Client: The target is the ribonuclease P protein component from Actinomycetes: MLDHGQRIHRSADFGAAIRRGRRVSRGGLVMHVQERIGRSEPTRCGFVVSKSVGGSVVRHRVTRQLRHLCHDHYASFAPGSIVVVRALPSAATHSFSQLSANFESILEKFRNGRPRGN

The starting nanobody, numbered sequentially along its chain, is: EVQLVESGGGLVQAGGSLRLSCAASGFTIIDWNTYWYRQAPGKEREWVAAILIIFGPKYADSVKGRFTISRDNSKNTVYLQMNSLKPEDTAVYYCNVIRTKGIKKLYSYWGQGTQVTVSS

Here is the predicted structure of the unmutated complex.
């Protein structure tokens, strides 16, 4: 569970991560990550689950599942990072284990896209 | 029990090169964000370079193009290759590793530092 300081509360923070962050997608998820160096504050996560994903019940379920996944992988992000996870319509029909696998695949793609360095 | 041991510092002429090592024991370094900082006498500690868990190397503007951070997972060690050294690079260089666990736990460990002196 993310605490209050780990949630993105302002649209400017969302916009900054989307415009300046790195972007990777897989399996109905799109993730934007903006790293900030030398920070000691917690990573903050935000979620974009639009009406195209489904009705209110579906959108709330998907958001809760993605929030849980961000918490489970919190250590993968540098302190002070801003992470935005967007659900595409196909995410509505995915089980939690499918969402988890796609989330992990996105993180692996971020690692594989790194500049050379050992 | 976590230990970080920096090594590779020394005296070098301007334009020369050094490679610093940050060897980890008690944990697996690939699972942590690793940072190099430096502190010159009478100045505040400043960030130099980082190699992050899911992102590759980052550099301060003052060292970009001259310094390269890398990781050798088989030796559980992070390196800082310093080329084209200048007298203003003179400082004690520190290795710092950071990891979060759960919502509220942040783990941060520092090495003891290694002196780099660049003579003109």
């Amino acid at each position: 569970m993310l605490d209050h300081g780990q949630r993105i509360h302002r649209s400017a923070d969302f916009g900054a991560a989307i415009r300046r962050g790195r972007r990777v997608s897989r399996g109905g998820l799109v993730m934007h990550v903006q790293e900030r160096i030398g920070r000691s504050e917690p990573t903050r996560c935000g979620f974009v689950v639009s009406k195209s994903v489904g009705g209110s019940v579906v959108r709330h379920r998907v958001t809760r599942q993605l929030r849980h996944l961000c918490h489970d992988h919190y250590a993968s992000f540098a302190p002070g990072s801003i992470v935005v996870v967007r659900a595409l319509p196909s995410a509505a029909t995915h089980s939690f284990s499918q969402l988890s696998a796609n989330f992990e695949s996105i993180l692996e793609k971020f690692r594989n896209g790194r500049p050379r360095g050992n | 029990e976590v230990q970080l041991v920096e090594s590779g510092g020394g005296l070098v002429q301007a334009g020369g090169s050094l490679r610093l090592s940050c060897a980890a024991s008690g944990f697996t370094i690939i699972d942590w964000n690793t940072y190099w900082y430096r502190q010159a006498p009478g100045k505040e500690r400043e960030w130099v370079a980082a190699i992050l868990i899911i992102f590759g190397p980052k550099y301060a503007d003052s060292v970009k193009g001259r310094f390269t951070i890398s990781r050798d997972n088989s030796k559980n060690t992070v390196y800082l290759q310093m080329n084209s050294l200048k007298p203003e690079d003179t400082a004690v260089y520190y290795c710092n590793v950071i990891r979060t666990k759960g919502i509220k736990k942040l783990y941060s460990y520092w090495g003891q530092g290694t002196q780099v002196t660049v003579s003109s």

Consultant: All the structures and outcomes here are computed, so each verdict reflects a modelled interface and not a measurement.

Client: What does L52→R/F55→E do in the nanobody's CDR2?

Consultant: It gives a predicted loss. Two hydrophobic side chains become charged, but neither this variant nor the starting design settles reliably on the target, so there are no contacts to explain it. The starting design remains the template, the best so far and the basis for further swaps.

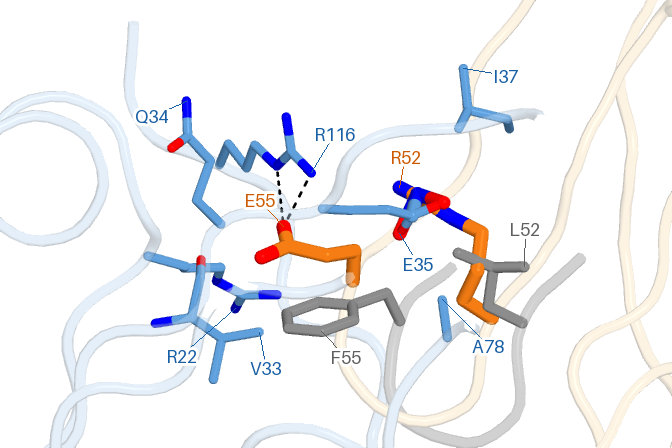
Binder swaps L52→R/F55→E near target R22, V33 and E35, with old side chains in gray, new ones in orange and target residues in blue. The close-ups each come from a single predicted structure, whose polar contacts are dashed; the description keeps to bonds found in a majority of the models.

Client: And F55→E alone?

Consultant: That is also a predicted loss. Replacing the aromatic ring with a carboxylate is unfavorable by itself, though with the placement still uncertain I can't say where the cost arises. F55 stays.

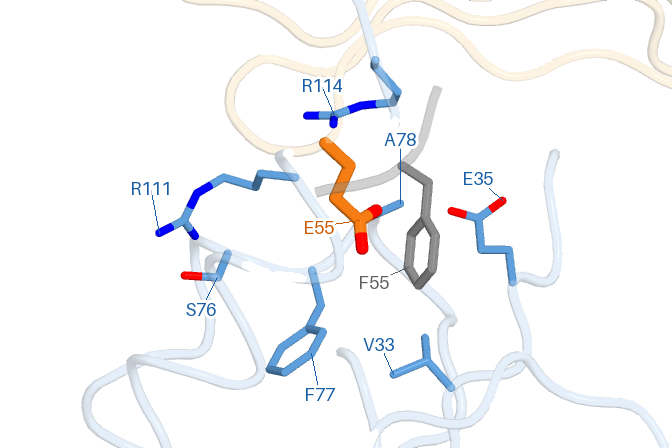
Binder swap F55→E with target V33, E35 and F77.

Client: What about F55→W/G102→W, in CDR2 and CDR3?

Consultant: The pair brings a predicted loss. The added aromatic bulk yields no dependable binding mode, and the effects of the two tryptophans can't be separated.

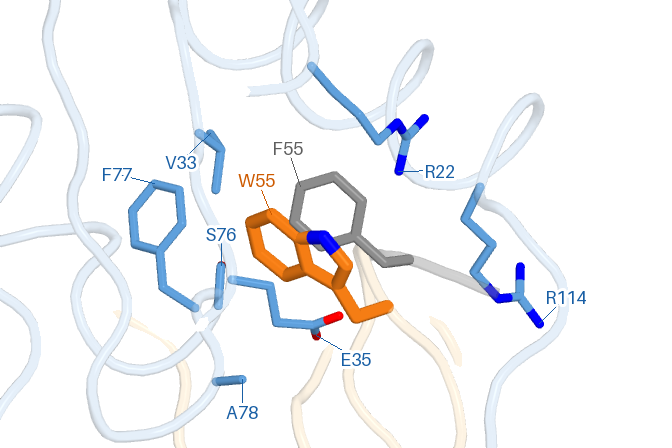
Binder swap F55→W with target R22, V33 and E35.

Client: How does N33→S/A50→S/I53→N fare?

Consultant: It is a predicted loss against the starting design. CDR1 gets a shorter side chain and CDR2 becomes more polar, but the complex remains too uncertain to interpret. The template is unchanged.

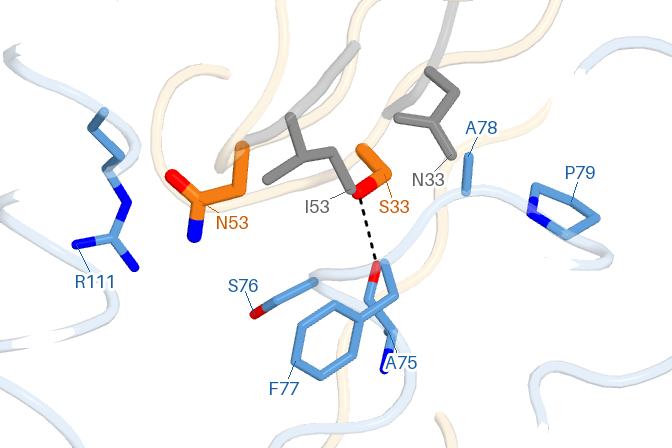
Binder swaps I53→N/N33→S with target S76, F77 and A78.

Client: What happens with K101→L/G102→S/I103→P in CDR3?

Consultant: A large predicted gain, and this becomes the template. The nanobody now takes up a well-defined position. Its P103 rests against target P42 and Y74, while L101 grazes target Y74 and A75, and S102 brushes Y74. Proline suits an aromatic neighbor, and gaining a proline while losing a glycine may stiffen the loop. The three swaps arrive together, though, so none gets individual credit.

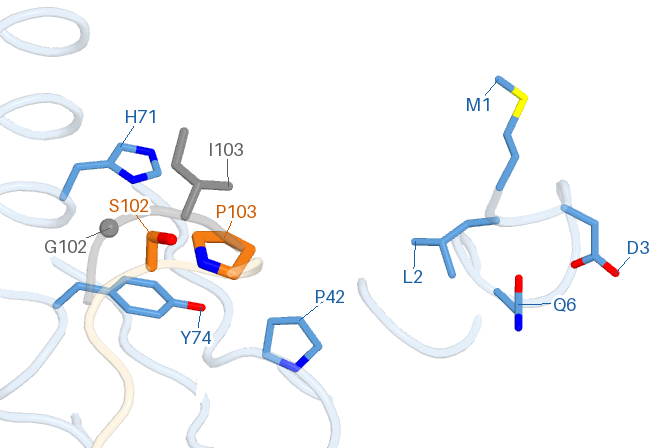
Binder swaps I103→P/G102→S with target P42, H71 and Y74.

Client: On that template, what does L52→Y/L101→Q do?

Consultant: It causes a large predicted loss, and the defined placement disappears. Binder L52 lies against target E35 and A78, with a backbone hydrogen bond to R114, while L101 makes only light contact. Tyrosine may be too bulky at 52, but the polar glutamine could also contribute. Both leucines stay for now.

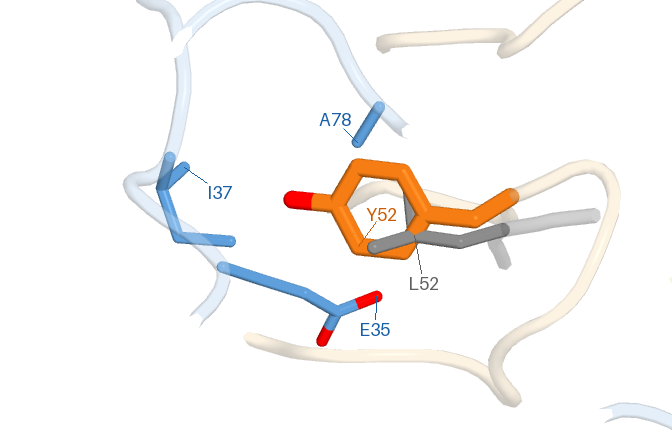
Binder swap L52→Y with target E35, I37 and A78.

Client: And G56→K/P103→W?

Consultant: The predicted loss is large here too, with no reliable arrangement left. In the template, CDR2's G56 skims target R114 and P115, and P103 fits against target P42 and Y74. Lysine might repel the arginine, or tryptophan might disrupt the compact proline contact. Neither is carried forward.

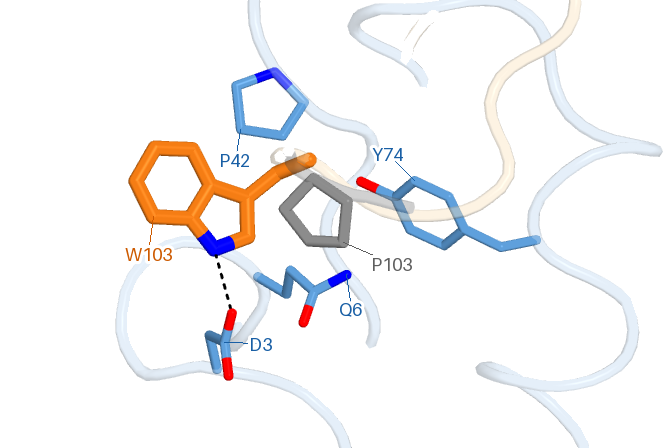
Binder swap P103→W with target P42 and Y74.

Client: What comes of N33→S/G56→A?

Consultant: Another large predicted loss, and the nanobody's position again becomes uncertain. Binder N33 leans on target A78, which a shorter serine may not reach. Glycine also allows backbone shapes that alanine disfavors, so CDR2 may need it at 56. Either explanation could hold, and the template keeps both residues.

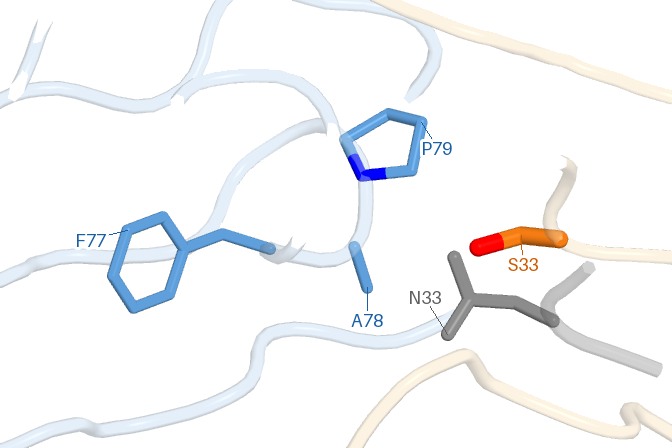
Binder swap N33→S with target F77, A78 and P79.

Client: How about Y35→R/A50→I/T100→N, across all three CDRs?

Consultant: That variant shows a large predicted loss. Binder Y35 lies against target I37, with A50 just reaching it. In their place, R35 only grazes target R39 and S40, and I50 finds no consistent partner. Binder T100 contacts target Y74 and forms a backbone-to-backbone hydrogen bond with A75; N100 keeps Y74 but bonds to T43 and the F77 backbone instead.

Binder P103 also leaves target P42, while R99 meets A75 and L106 meets S40 and E41. The new contacts apparently don't repay the disturbed packing, so the template stands.

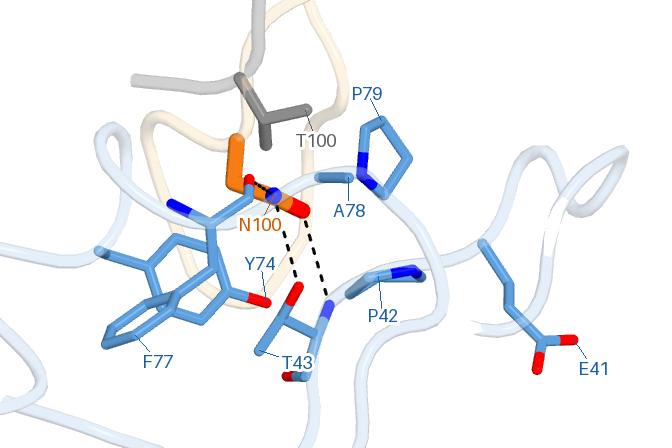
Binder swap T100→N with target T43, Y74 and F77.

Client: What does L52→T do by itself?

Consultant: It delivers a predicted gain and becomes the template. Threonine keeps leucine's contacts with target E35 and A78 and adds a hydrogen bond to E35. A small side chain with both a methyl and a hydroxyl plausibly suits this spot between an alanine and an acid. The gain comes despite losing the backbone bond to target R114 and binder Y35's contact with I37.

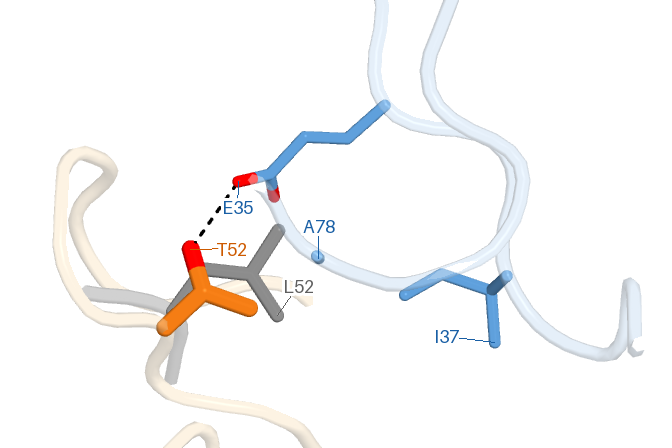
Binder swap L52→T with target E35, I37 and A78.

Client: And L101→I/L106→V in CDR3?

Consultant: The prediction is essentially unchanged. Binder I101 brushes target Y74 and A75 just as leucine does, and V106 gives up L106's faint contact with target P79. Both seem to sit at the rim, where modest changes of hydrophobic shape matter little. The template keeps its leucines.

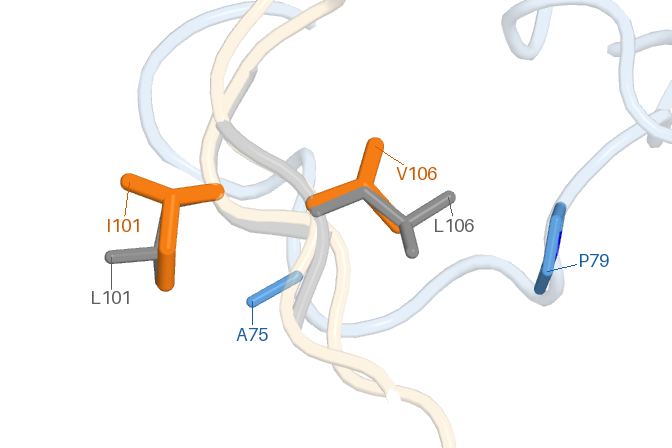
Binder swaps L101→I/L106→V with target A75 and P79.

Client: What is the effect of I53→K in CDR2?

Consultant: A large predicted loss. Binder I53 sits against target S76, in a helix. Lysine gives that up for a hydrogen bond to the backbone of target A75. A flexible, charged chain is probably a poor substitute for snug hydrophobic contact here, so I53 stays.

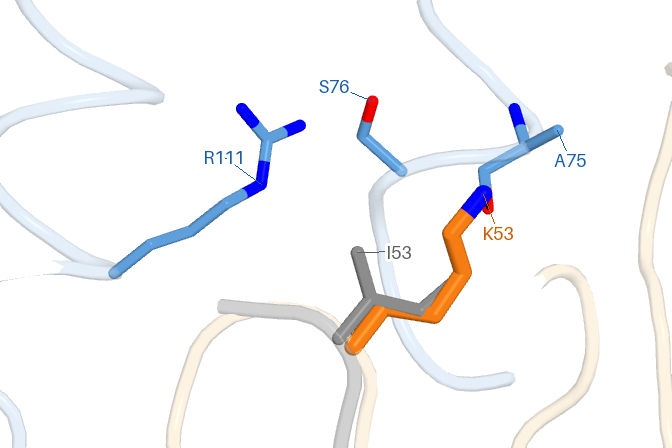
Binder swap I53→K with target A75, S76 and R111.

Client: How does N33→G/T52→D/G56→S turn out?

Consultant: It ends in a large predicted loss, without a trustworthy placement. Glycine removes the side chain that meets target A78, aspartate puts an acid where T52 bonds to target E35, and serine restricts the backbone near target R114 and P115. Any of these could be responsible, and none is kept.

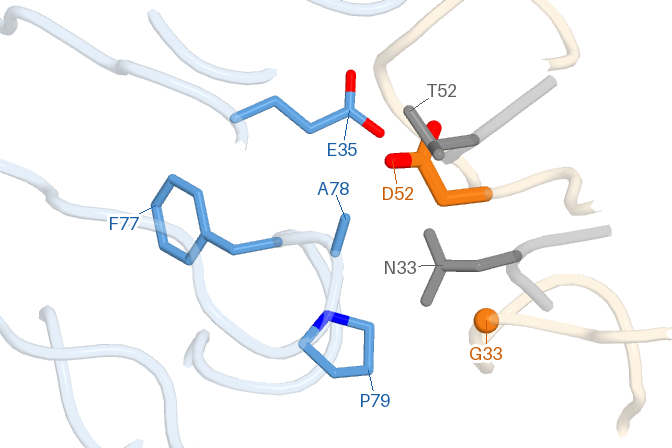
Binder swaps T52→D/N33→G with target E35 and A78.

Client: What about I98→L in CDR3?

Consultant: There is no appreciable predicted change. Either side chain lies against target P79. Binder T100 loses its backbone bond to target A75, while T100 and L106 settle against P79 and binder Y35 regains I37. These shifts may offset one another, and the template retains I98.

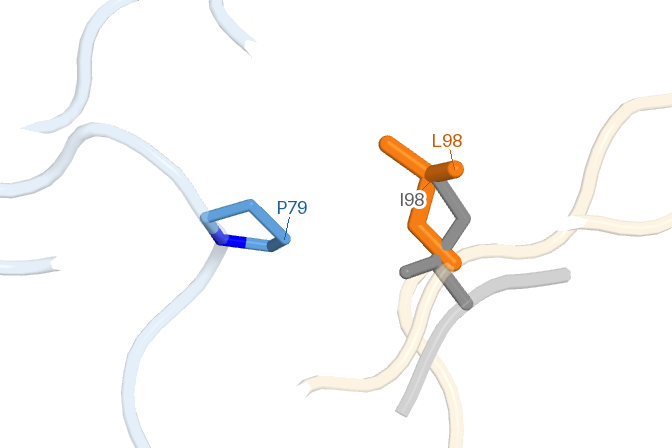
Binder swap I98→L with target P79.

Client: And T52→E?

Consultant: This swap alone produces a large predicted loss. Glutamate still touches target A78, but the hydrogen bond to target E35 gives way to two negative charges close together, the likely cause. The loop's other contacts shift too: binder I54 trades target V33 for F110, and P57 meets target P115. T52 stays.

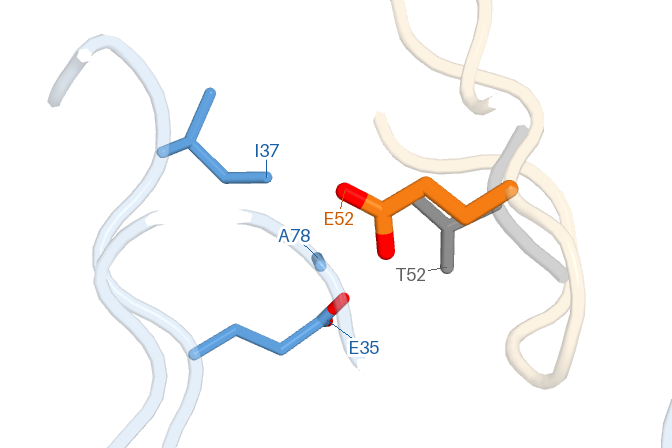
Binder swap T52→E with target E35, I37 and A78.

Client: What does I54→L/K58→Y do?

Consultant: It makes a predicted gain and becomes the template. Binder I54 contacts target V33, S76, F77 and R111, whereas L54 keeps F77 and reaches L107 and F110, a wholly hydrophobic set of partners. At binder 58, lysine's salt bridge to target E35 becomes a tyrosine hydrogen bond, with the residue now lying against E35 as well as I37. Binder Y35 and A50 also close onto I37. Better packing is a plausible reason, though neither swap is isolated.

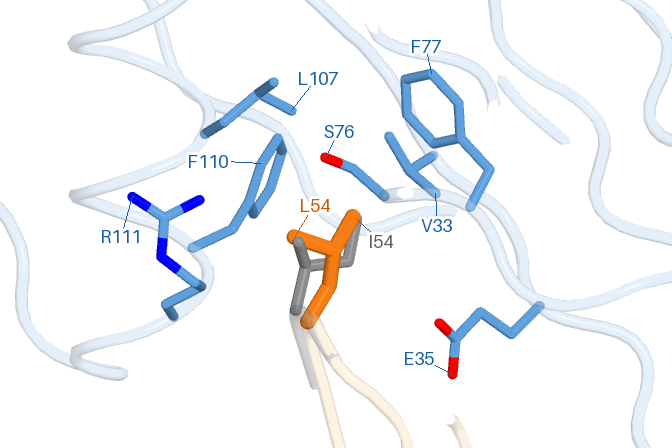
Binder swap I54→L with target F77, L107 and F110.

Client: And I53→V/Y58→D/R99→M?

Consultant: Together they give a predicted loss. Binder V53 preserves the contact with target S76, but D58 drops tyrosine's hold on target E35 and I37, and M99 drops arginine's contact with A75. Binder A50 also leaves I37, although L54 picks up V33. The contacts point to 58 and 99 more than to 53, without proving it. The template stands.

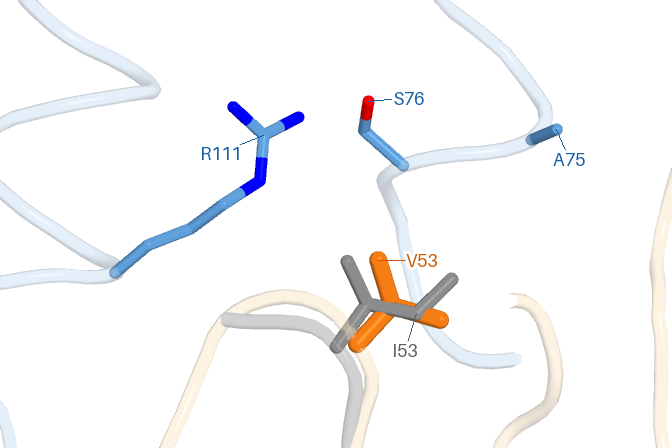
Binder swap I53→V with target A75, S76 and R111.

Client: Which design comes out best overall?

Consultant: The one carrying L52→T/I54→L/K58→Y/K101→L/G102→S/I103→P. It shows a large predicted gain over the start and has a confidently modelled interface.

Its sequence is: EVQLVESGGGLVQAGGSLRLSCAASGFTIIDWNTYWYRQAPGKEREWVAAITILFGPYYADSVKGRFTISRDNSKNTVYLQMNSLKPEDTAVYYCNVIRTLSPKKLYSYWGQGTQVTVSS

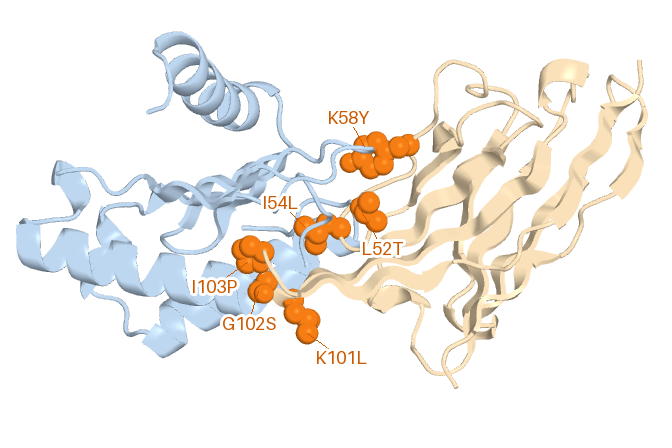
The whole final complex, with the target in pale blue, the binder in pale orange and side chains that differ from the start as orange spheres.

Client: So what does this target want from a binder?

Consultant: The predictions favor close, largely hydrophobic packing with neutral hydrogen-bond donors around target E35. A small hydroxyl-bearing threonine at binder 52 and an aromatic tyrosine at 58 supply those bonds. The nearby target I37 is covered by binder Y35, A50, Y58 and framework W47.

The rest of CDR2 offers nonpolar side chains: I53 against target S76, L54 against F77, L107 and F110, and F55 against R22, V33, E35 and F110. In CDR1, N33 meets target A78.

In CDR3, the favored L101, S102 and P103 stretch places a compact proline against target P42 and Y74. Binder T100 and R99 hold the Y74 and A75 patch, and either isoleucine or leucine at 98 covers target P79.

The clearest things to avoid are an acid at binder 52, beside target E35, and lysine at 53. Keeping N33 and G56 is prudent, although the losses there always involve other swaps. An added hydrogen bond is no guarantee of a predicted gain: the favored designs pair such bonds with close packing.